Antibody replacements against thiopurine S-methyltransferase

The target is thiopurine S-methyltransferase from Halochromatium salexigens, possibly just one domain: MGLYRAGKRESLPRDVRHLAKLLPDGVRSLLITLEYDQSRMKGPPFSVAEREVRTLFEPSFQVETLSVFDALAESPRFRARGLEALSERIYRLQRCARTP

The starting antibody Fv, numbered sequentially along each chain (HC marks heavy-chain residues, LC light-chain residues, and unmarked residues are the target's): VH: EVQLVESGGGLVQPGGSLRLSCAASGFTFRRFIIHWVRQAPGKGLEWVAYILPVVGLTYYADSVKGRFTISADTSKNTAYLQMNSLRAEDTAVYYCARSEPHPPDLSLDYWGQGTLVTVSS VL: DIQMTQSPSSLSASVGDRVTITCRASQSIDDDLAWYQQKPGKAPKLLIYSATSLESGVPSRFSGSRSGTDFTLTISSLQPEDFATYYCQQYNSLPLTFGQGTKVEIK

Modelled complex:
């Protein structure tokens, strides 16, 4: 079980495909994301909504949402940058078995 | 007010065991990473381990892997460091500290005052 | 493991001096670097995060900068309360690693 760091947003689809090739079937990993109005802050860290996570990962991974936190109150650095909503999400990713 | 308070330090013989506690208050304990960082007398800082309590994710420095176990009890807002097979080089002040769990900010924004562990014959 | 090489190991300075402490990473760590201040008998205190961002409540005489894998902590006008040991720390990859420290002493 591991913790992934966000890379560049535009390379995310390629990074997910690369990860899918590298990981053995059934391996579990953790993904932590932030979800916020991207028009309010450019990043990094970038906003990655749950729908986007599922679109990117579900072709090769089982995706389970483990937790959702309203993180704004405890994120003064992001409040200072002008955010008025901030969700922190944790997912379990399990590499699907490859079909013949 | 964010607070972290370590306890459980003391004098122990080589090969012995000790359990440290880190009592947390003033923040949502289960969502922050809790770290242990140690400092041998007159020396620099060495990162030891961390835990993310909400999912039980742990990591250890190679120097303690297999001998130390970090754990958390979210009902008590407390992290623990179980130290087994202690060696003289484990003598240090042990700090607990916290960080947010999301990159890029794993800086240690709050620290406890530390608890001294002395491993000596 | 990423090594953090900090220089100098110690320095002597007078109140009002500009002080510069450097830290070099053995590989790229992006901006994932923190600076801490530690006074004798006390826990470290976070000064700078993300290489250049000042932690809340830290005086503006402290600043951080980055050039590639070289990072600098600057104290623009040293005050009596700034005599301490300073550590850099990378958090780009595990294990988290610290520089060996720089002791700033009264001249």
């Amino acid at each position: 079980m591991g913790l992934y760091r966000a890379g560049k947003r535009e390379s995310l689809p390629r990074d997910v495909r690369h990860l899918a090739k590298l990981l053995p079937d059934g391996v579990r990993s953790l993904l932590i994301t932030l979800e916020y109005d991207q028009s309010r802050m450019k990043g990094p860290p970038f906003s990655v909504a749950e729908r986007e996570v599922r679109t990117l990962f579900e072709p090769s991974f089982q995706v389970e949402t483990l937790s959702v936190f309203d993180a704004l109150a405890e994120s003064p650095r992001f409040r200072a940058r002008g955010l008025e909503a901030l969700s922190e999400r944790i997912y379990r990713l399990q590499r699907c078995a490859r079909t013949p | 007010e964010v607070q972290l308070v370590e306890s459980g330090g003391g004098l122990v013989q080589p090969g012995g065991s000790l359990r440290l506690s880190c009592a947390a208050s003033g923040f949502t304990f289960r969502r922050f990473i809790i770290h242990w960082v140690r400092q041998a007398p007159g020396k620099g800082l060495e990162w030891v381990a961390y835990i993310l309590p909400v999912v039980g994710l742990t990591y250890y420095a190679d120097s303690v892997k297999g001998r130390f176990t970090i754990s958390a009890d979210t009902s008590k807002n407390t992290a623990y460091l179980q130290m087994n097979s202690l060696r003289a080089e484990d003598t240090a002040v042990y700090y607990c500290a916290r960080s947010e769990p999301h990159p890029p900010d794993l800086s240690l924004d709050y620290w406890g005052q530390g608890t001294l562990v002395t491993v000596s014959s | 493991d990423i090594q953090m090489t900090q220089s100098p190991s110690s320095l002597s300075a007078s109140v009002g001096d500009r002080v510069t402490i450097t830290c070099r990473a053995s590989q790229s760590i992006d901006d994932d670097l923190a600076w801490y201040q530690q006074k004798p008998g006390k826990a470290p205190k976070l000064l700078i995060y993300s290489a250049t961002s000042l932690e809340s409540g830290v005086p503006s005489r402290f600043s951080g900068s980055r050039s590639g894998t070289d990072f600098t902590l600057t104290i623009s006008s040293l005050q009596p309360e700034d005599f301490a040991t300073y550590y850099c720390q990378q958090y780009n990859s595990l294990p988290l690693t610290f520089g060996q420290g720089t002791k700033v002493e009264i001249k």

Every structure and outcome here is computed, with effects judged by comparing modelled interfaces, and nothing is measured.

Problem. LC Asp30, in CDR-L1, has no steady target contact. After LC Asp30→Tyr, how well is the candidate predicted to bind?

Solution. About as well as before. The ring only grazes Arg5, apparently adding little. The starting design remains the incumbent, the best so far.

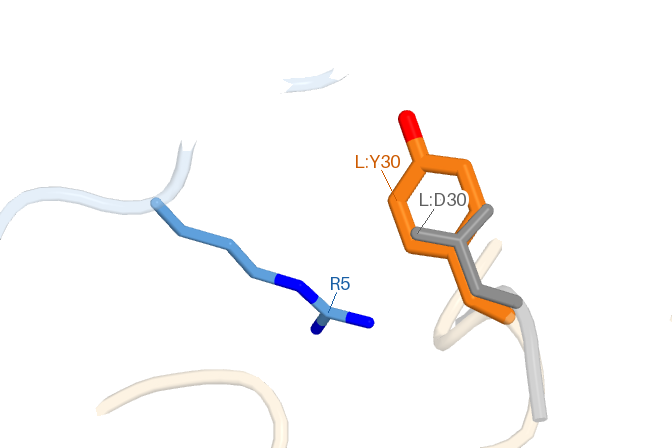
LC Asp30→Tyr near Arg5, with the old side chain gray, the new one orange and target residues blue. In every panel, a dashed line is a polar contact in that particular model; the discussion ignores those that don't recur across predictions.

Problem. HC Glu100, in CDR-H3, brushes Glu74, Ser75 and Phe78. Following HC Glu100→Asp, how does predicted binding compare with the incumbent's?

Solution. It is better, and this candidate becomes the incumbent. The shorter side chain has no steady contact, but HC Pro101 now meets Ile32 and LC Asp32 forms a salt bridge with Lys8. Withdrawing a negative charge from Glu74 may ease repulsion.

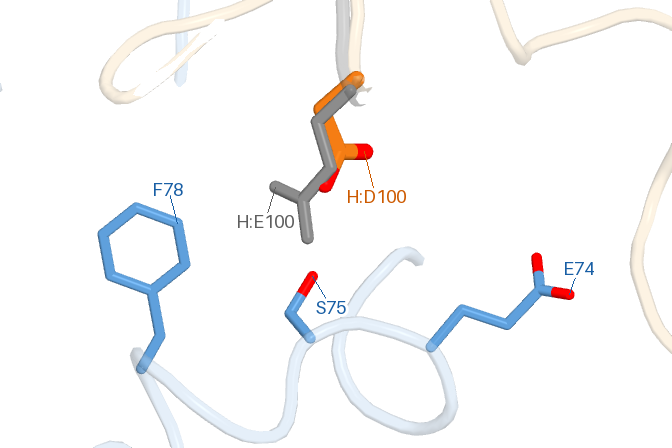
HC Glu100→Asp with Glu74, Ser75 and Phe78.

Problem. LC Asp30 now lightly touches Lys8 and Arg9. LC Asp30→Tyr on this incumbent: keep or toss?

Solution. Either; predicted binding is about unchanged, and the incumbent stays. Tyrosine rests against Arg9 while several CDR-H3 contacts shift. This position seems to accept either an acid or a ring.

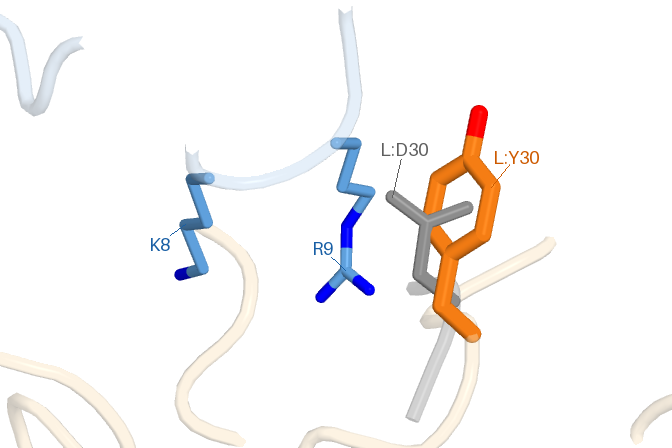
LC Asp30→Tyr with Lys8 and Arg9.

Problem. HC Asp109, in CDR-H3, just reaches Arg77. Would HC Asp109→Asn make predicted binding better or worse?

Solution. Worse. Asparagine keeps the faint contact, but the new links to Ile32 and Lys8 disappear. The charge may help attract Arg77 or hold the loop's shape.

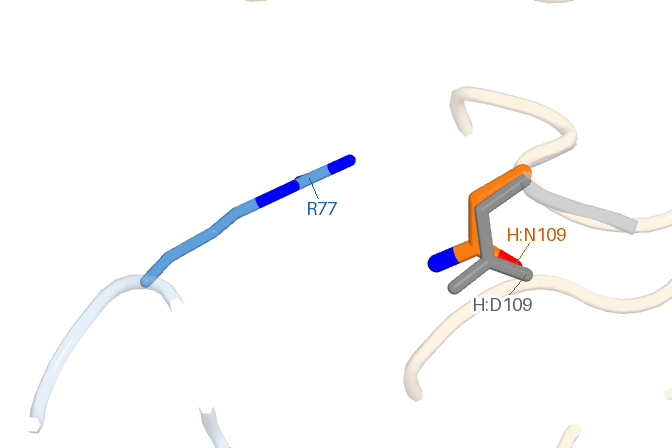
HC Asp109→Asn beside Arg77.

Problem. HC Pro103, in CDR-H3, lies against Arg5 and Pro45. After HC Pro103→Ile, what binding is expected?

Solution. Weaker than before. Isoleucine contacts Phe78 instead of those two partners. Proline's rigid ring probably keeps the loop's tip in place.

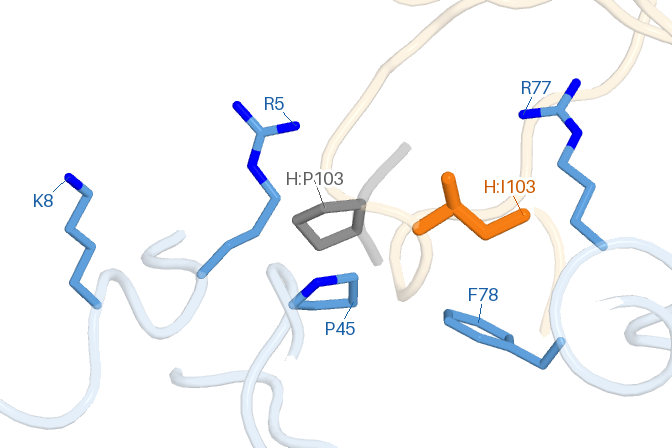
HC Pro103→Ile among Arg5, Lys8, Pro45, Arg77 and Phe78.

Problem. HC Leu57, in CDR-H2, contacts Leu3 and Leu30, and HC Pro101 contacts Ile32. How does HC Leu57→Ile/HC Pro101→Thr compare with the incumbent?

Solution. It is predicted to bind worse. HC Ile57 loses Leu3, while HC Thr101 keeps Ile32 and hydrogen-bonds to Glu88. HC Arg31 also loses its salt bridge to Glu74. Reduced hydrophobic cover or a looser loop could be responsible.

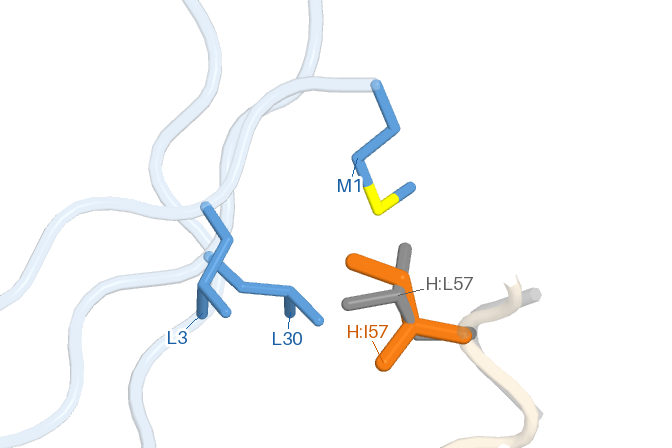
HC Leu57→Ile with Met1, Leu3 and Leu30.

Problem. HC Pro101 sits against Ile32, and the framework residue LC Tyr49 against Arg77. HC Pro101→Asn/LC Tyr49→Glu: keep or toss?

Solution. Toss; predicted binding is far worse. HC Asn101 touches Ile32 and Glu88. LC Glu49 forms a salt bridge with Arg77, but LC Glu55 loses its own, so one ion pair merely replaces another. Neither replacement can be blamed alone.

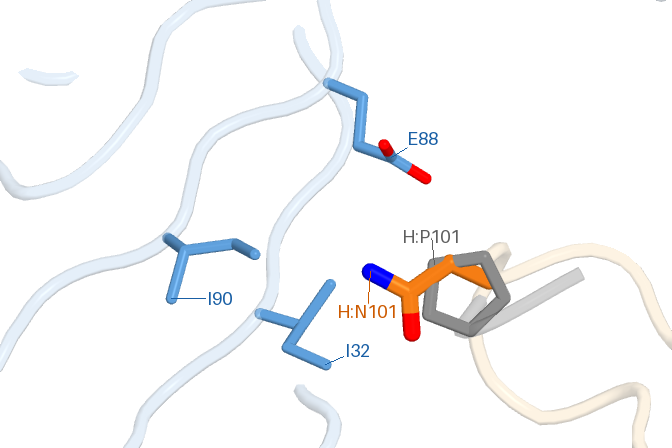
HC Pro101→Asn with Ile32, Glu88 and Ile90.

Problem. HC Phe27, in CDR-H1, only skims Glu74. Would HC Phe27→Asn help or hurt in the model?

Solution. It hurts greatly. Asparagine makes fuller contact with Glu74, yet the salt bridges from HC Arg31 to Glu74 and LC Asp32 to Lys8 vanish. Phenylalanine here commonly supports CDR-H1 from within, so the loop may lose its footing.

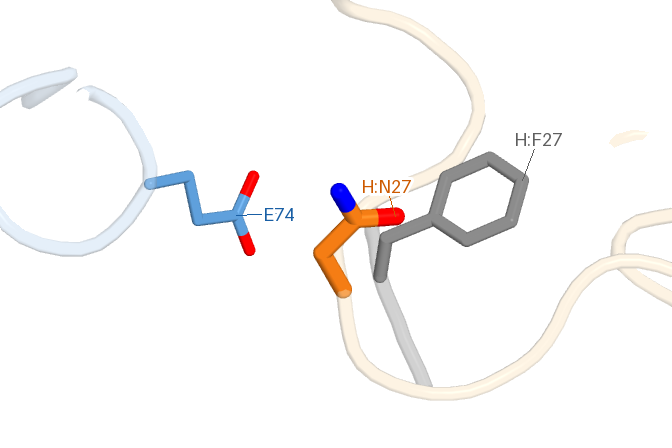
HC Phe27→Asn beside Glu74.

Problem. HC Pro101 rests on Ile32. After HC Pro101→Tyr alone, how well is the candidate predicted to bind?

Solution. Far less well. Tyrosine reaches Leu3 as well as Ile32, but the salt bridge to Lys8 is lost. All three candidates lacking this proline fare worse, suggesting that its backbone constraint matters more than added contact.

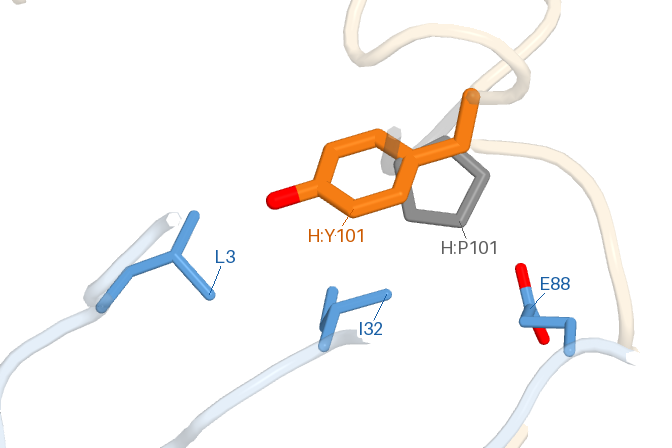
HC Pro101→Tyr with Leu3, Ile32 and Glu88.

Problem. HC Leu106, in CDR-H3, grazes Arg5, and LC Tyr49 lies along Arg77. How does HC Leu106→Ile/LC Tyr49→Glu compare with the incumbent?

Solution. Predicted binding is worse. Isoleucine still grazes Arg5, glutamate finds no steady partner, and LC Glu55 again loses Arg77. That repeated loss casts suspicion on LC Glu49, though it is never tested alone.

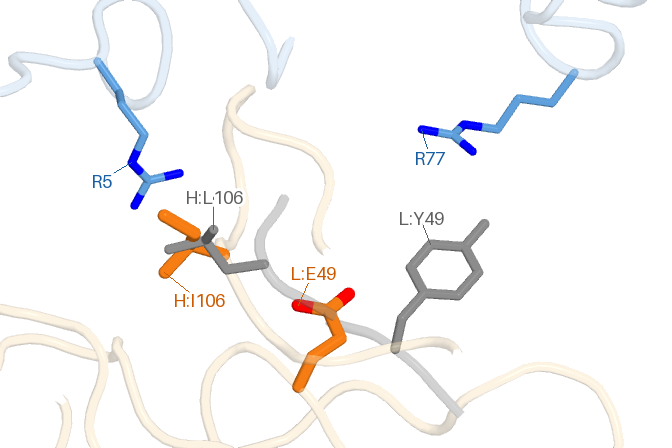
HC Leu106→Ile/LC Tyr49→Glu with Arg5 and Arg77.

Problem. HC Arg31, in CDR-H1, contacts Phe69 and forms salt bridges with Glu74 and Glu88. HC Arg31→Asn: keep or toss?

Solution. Keep; predicted binding improves, giving a new incumbent. Asparagine gives up both salt bridges, retains Phe69 and hydrogen-bonds to Ser67. HC Phe32 gains Phe69, HC Val55 gains Ile90 and HC Pro101 gains Glu88. A compact side chain probably lets the loops settle closer to the target's strands.

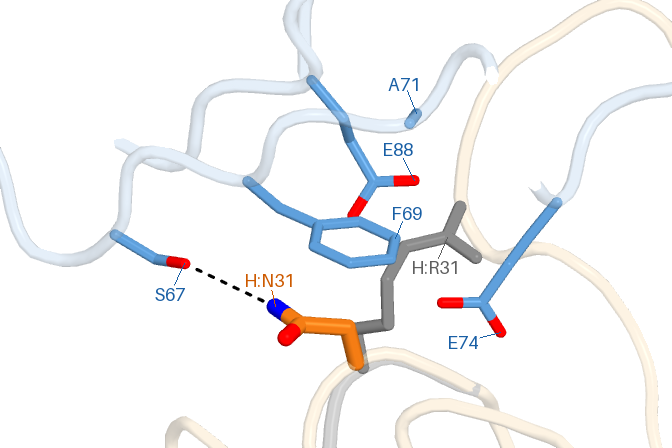
HC Arg31→Asn among Ser67, Phe69, Ala71, Glu74 and Glu88.

Problem. HC Tyr50, in CDR-H2, has only slight contact with Leu3. Would HC Tyr50→Asp make predicted binding better or worse?

Solution. Much worse. Aspartate has no steady target contact, but so small a loss does not explain the drop. The ring may support neighboring loops.

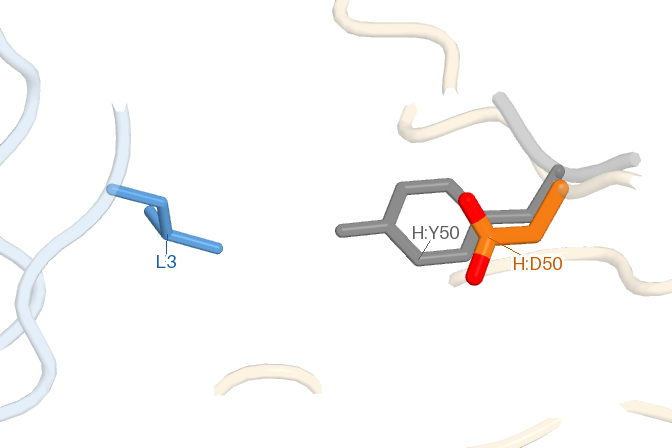
HC Tyr50→Asp near Leu3.

Problem. HC Asn31 hydrogen-bonds to Ser67 and touches Phe69, while HC Tyr59, in CDR-H2, hydrogen-bonds to the backbone of Met1. After HC Asn31→Trp/HC Tyr59→Phe, what binding is expected?

Solution. Far weaker. Tryptophan spreads over Ser67, Val68, Phe69 and Ile90, and phenylalanine just brushes Met1. Both hydrogen bonds go, as do the contacts of HC Phe32 with Phe69 and HC Pro101 with Glu88. Bulk may push the loops away, although the two effects cannot be separated.

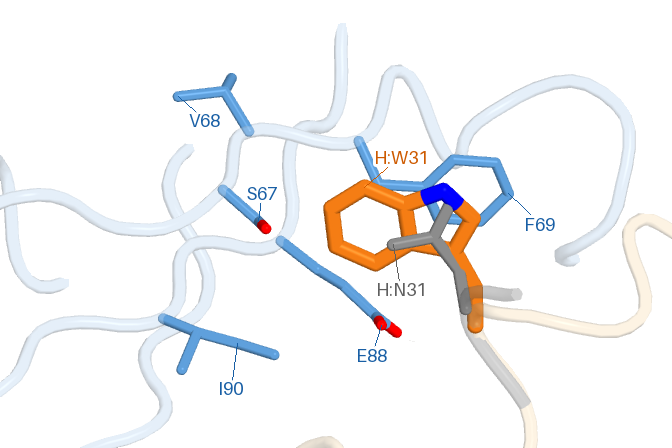
HC Asn31→Trp with Ser67, Val68, Phe69, Glu88 and Ile90.

Problem. HC Leu57 covers Leu3 and Leu30. Following HC Leu57→Asp, how does the candidate compare with the incumbent?

Solution. It is predicted to bind worse. Aspartate keeps only Leu30, which HC Val55 loses, and HC Thr28 and HC Phe32 leave Phe69. A short, charged side chain likely suits this hydrophobic patch poorly.

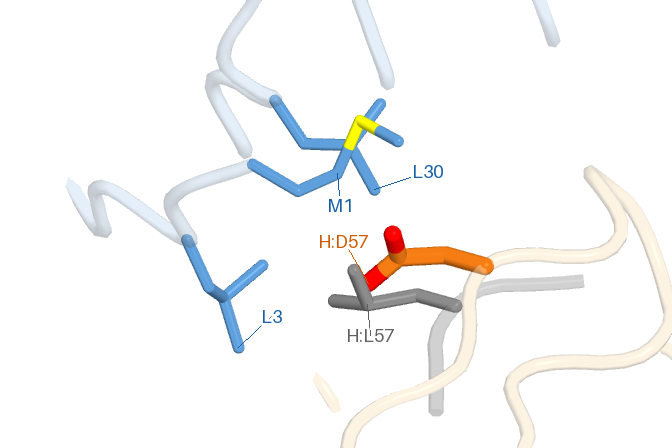
HC Leu57→Asp with Met1, Leu3 and Leu30.

Problem. LC Tyr49 lies against Arg77. LC Tyr49→Arg: keep or toss?

Solution. Toss; predicted binding worsens sharply. The new arginine still touches Arg77, bringing two positive charges together, and HC Val55 loses Leu30 and Ile90. Repulsion probably shifts the antibody, whereas a neutral ring can lie comfortably against arginine.

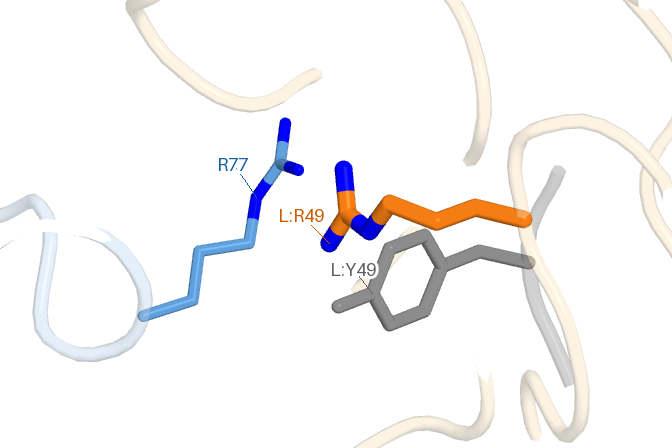
LC Tyr49→Arg beside Arg77.

Problem. HC Thr28, in CDR-H1, touches Phe69 and hydrogen-bonds to Glu74, including through the backbone. HC Val54, in CDR-H2, skims Ser67 and Ile90. Would HC Thr28→Met/HC Val54→Ile help or hurt in the model?

Solution. It hurts greatly. The complex cannot be modelled reliably, so the new contacts are unknown. Methionine lacks threonine's hydroxyl and isoleucine adds bulk, but the cause remains open.

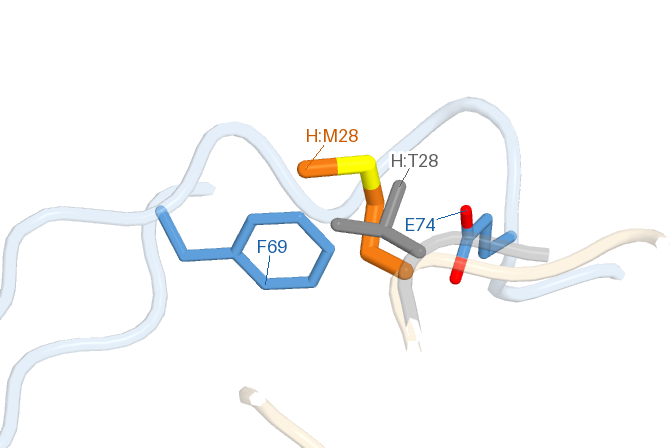
HC Thr28→Met with Phe69 and Glu74.

Problem. HC Leu106 now rests against Arg5. After HC Leu106→Tyr, how well is the candidate predicted to bind?

Solution. About as well as before, so the incumbent stays. Tyrosine keeps the Arg5 contact, while LC Asp30 loses a salt bridge to Arg9. There seems to be room for a ring, without clear benefit.

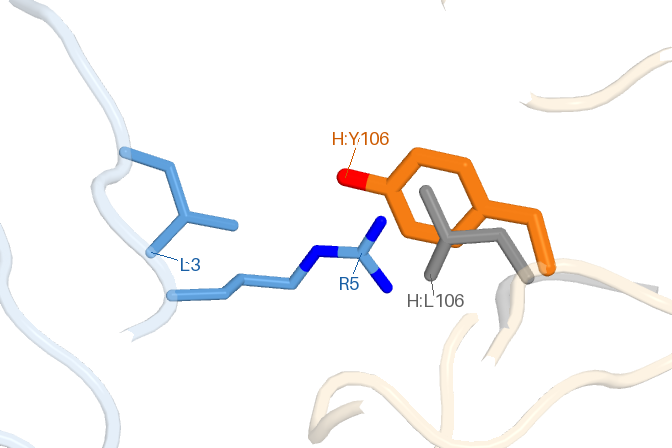
HC Leu106→Tyr with Leu3 and Arg5.

Problem. HC Leu57 contacts Leu3 and Leu30, and LC Tyr91, in CDR-L3, brushes Arg5. How does HC Leu57→Tyr/LC Tyr91→His compare with the incumbent?

Solution. It is predicted to bind better and becomes the incumbent. HC Tyr57 spans Met1, Gly2, Leu3 and Leu30, while LC His91 has no steady contact. HC Tyr59 loses its hydrogen bond to Met1, and LC Asp30 a salt bridge to Lys8. Broader hydrophobic cover is a plausible reason for the gain, but neither replacement is tested alone.

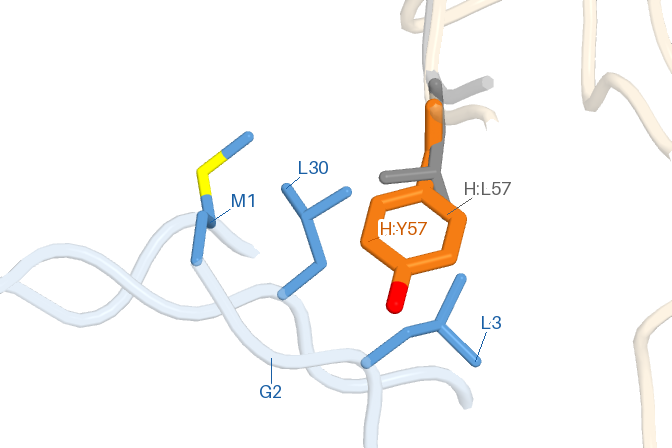
HC Leu57→Tyr with Met1, Gly2, Leu3 and Leu30.

The best design carries HC Arg31→Asn/HC Leu57→Tyr/HC Glu100→Asp/LC Tyr91→His. It has a confidently modelled interface and is predicted to bind far better than the start.

Its sequence: VH: EVQLVESGGGLVQPGGSLRLSCAASGFTFRNFIIHWVRQAPGKGLEWVAYILPVVGYTYYADSVKGRFTISADTSKNTAYLQMNSLRAEDTAVYYCARSDPHPPDLSLDYWGQGTLVTVSS VL: DIQMTQSPSSLSASVGDRVTITCRASQSIDDDLAWYQQKPGKAPKLLIYSATSLESGVPSRFSGSRSGTDFTLTISSLQPEDFATYYCQQHNSLPLTFGQGTKVEIK

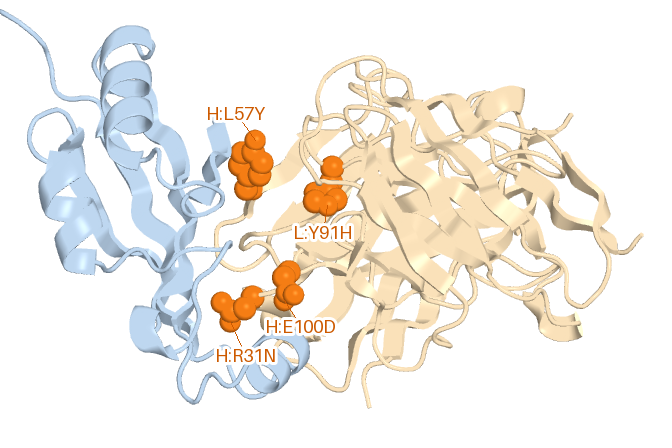
The final complex, with the target pale blue, the antibody pale orange and side chains that differ from the start as orange spheres.

The predictions favor hydrophobic cover for the target's strands: HC Val55 on Leu30, Leu66 and Ile90, and a large uncharged residue at HC 57 over Leu3 and Leu30. Around Ser67, Phe69 and Glu74, they favor compact hydrogen-bonding residues, HC Thr28 and HC Asn31, beside the ring of HC Phe32.

In CDR-H3, they favor the shorter acid at HC 100 and prolines at HC 101 and HC 103, with HC His102 against Leu34, Phe78 and Glu88. Arg77 is held by the acids HC Asp105 and LC Glu55, a hydrogen bond from HC Ser107 and the neutral ring of LC Tyr49. LC Asp32 pairs with Lys8, while LC 30 and HC 106 tolerate tyrosine.

The predictions argue against charge at LC 49 or HC 57, against neutralizing HC Asp109 and, less certainly, against bulk at HC 31. They also favor preserving the rings of HC Phe27 and HC Tyr50, which appear to matter despite making little contact with the target.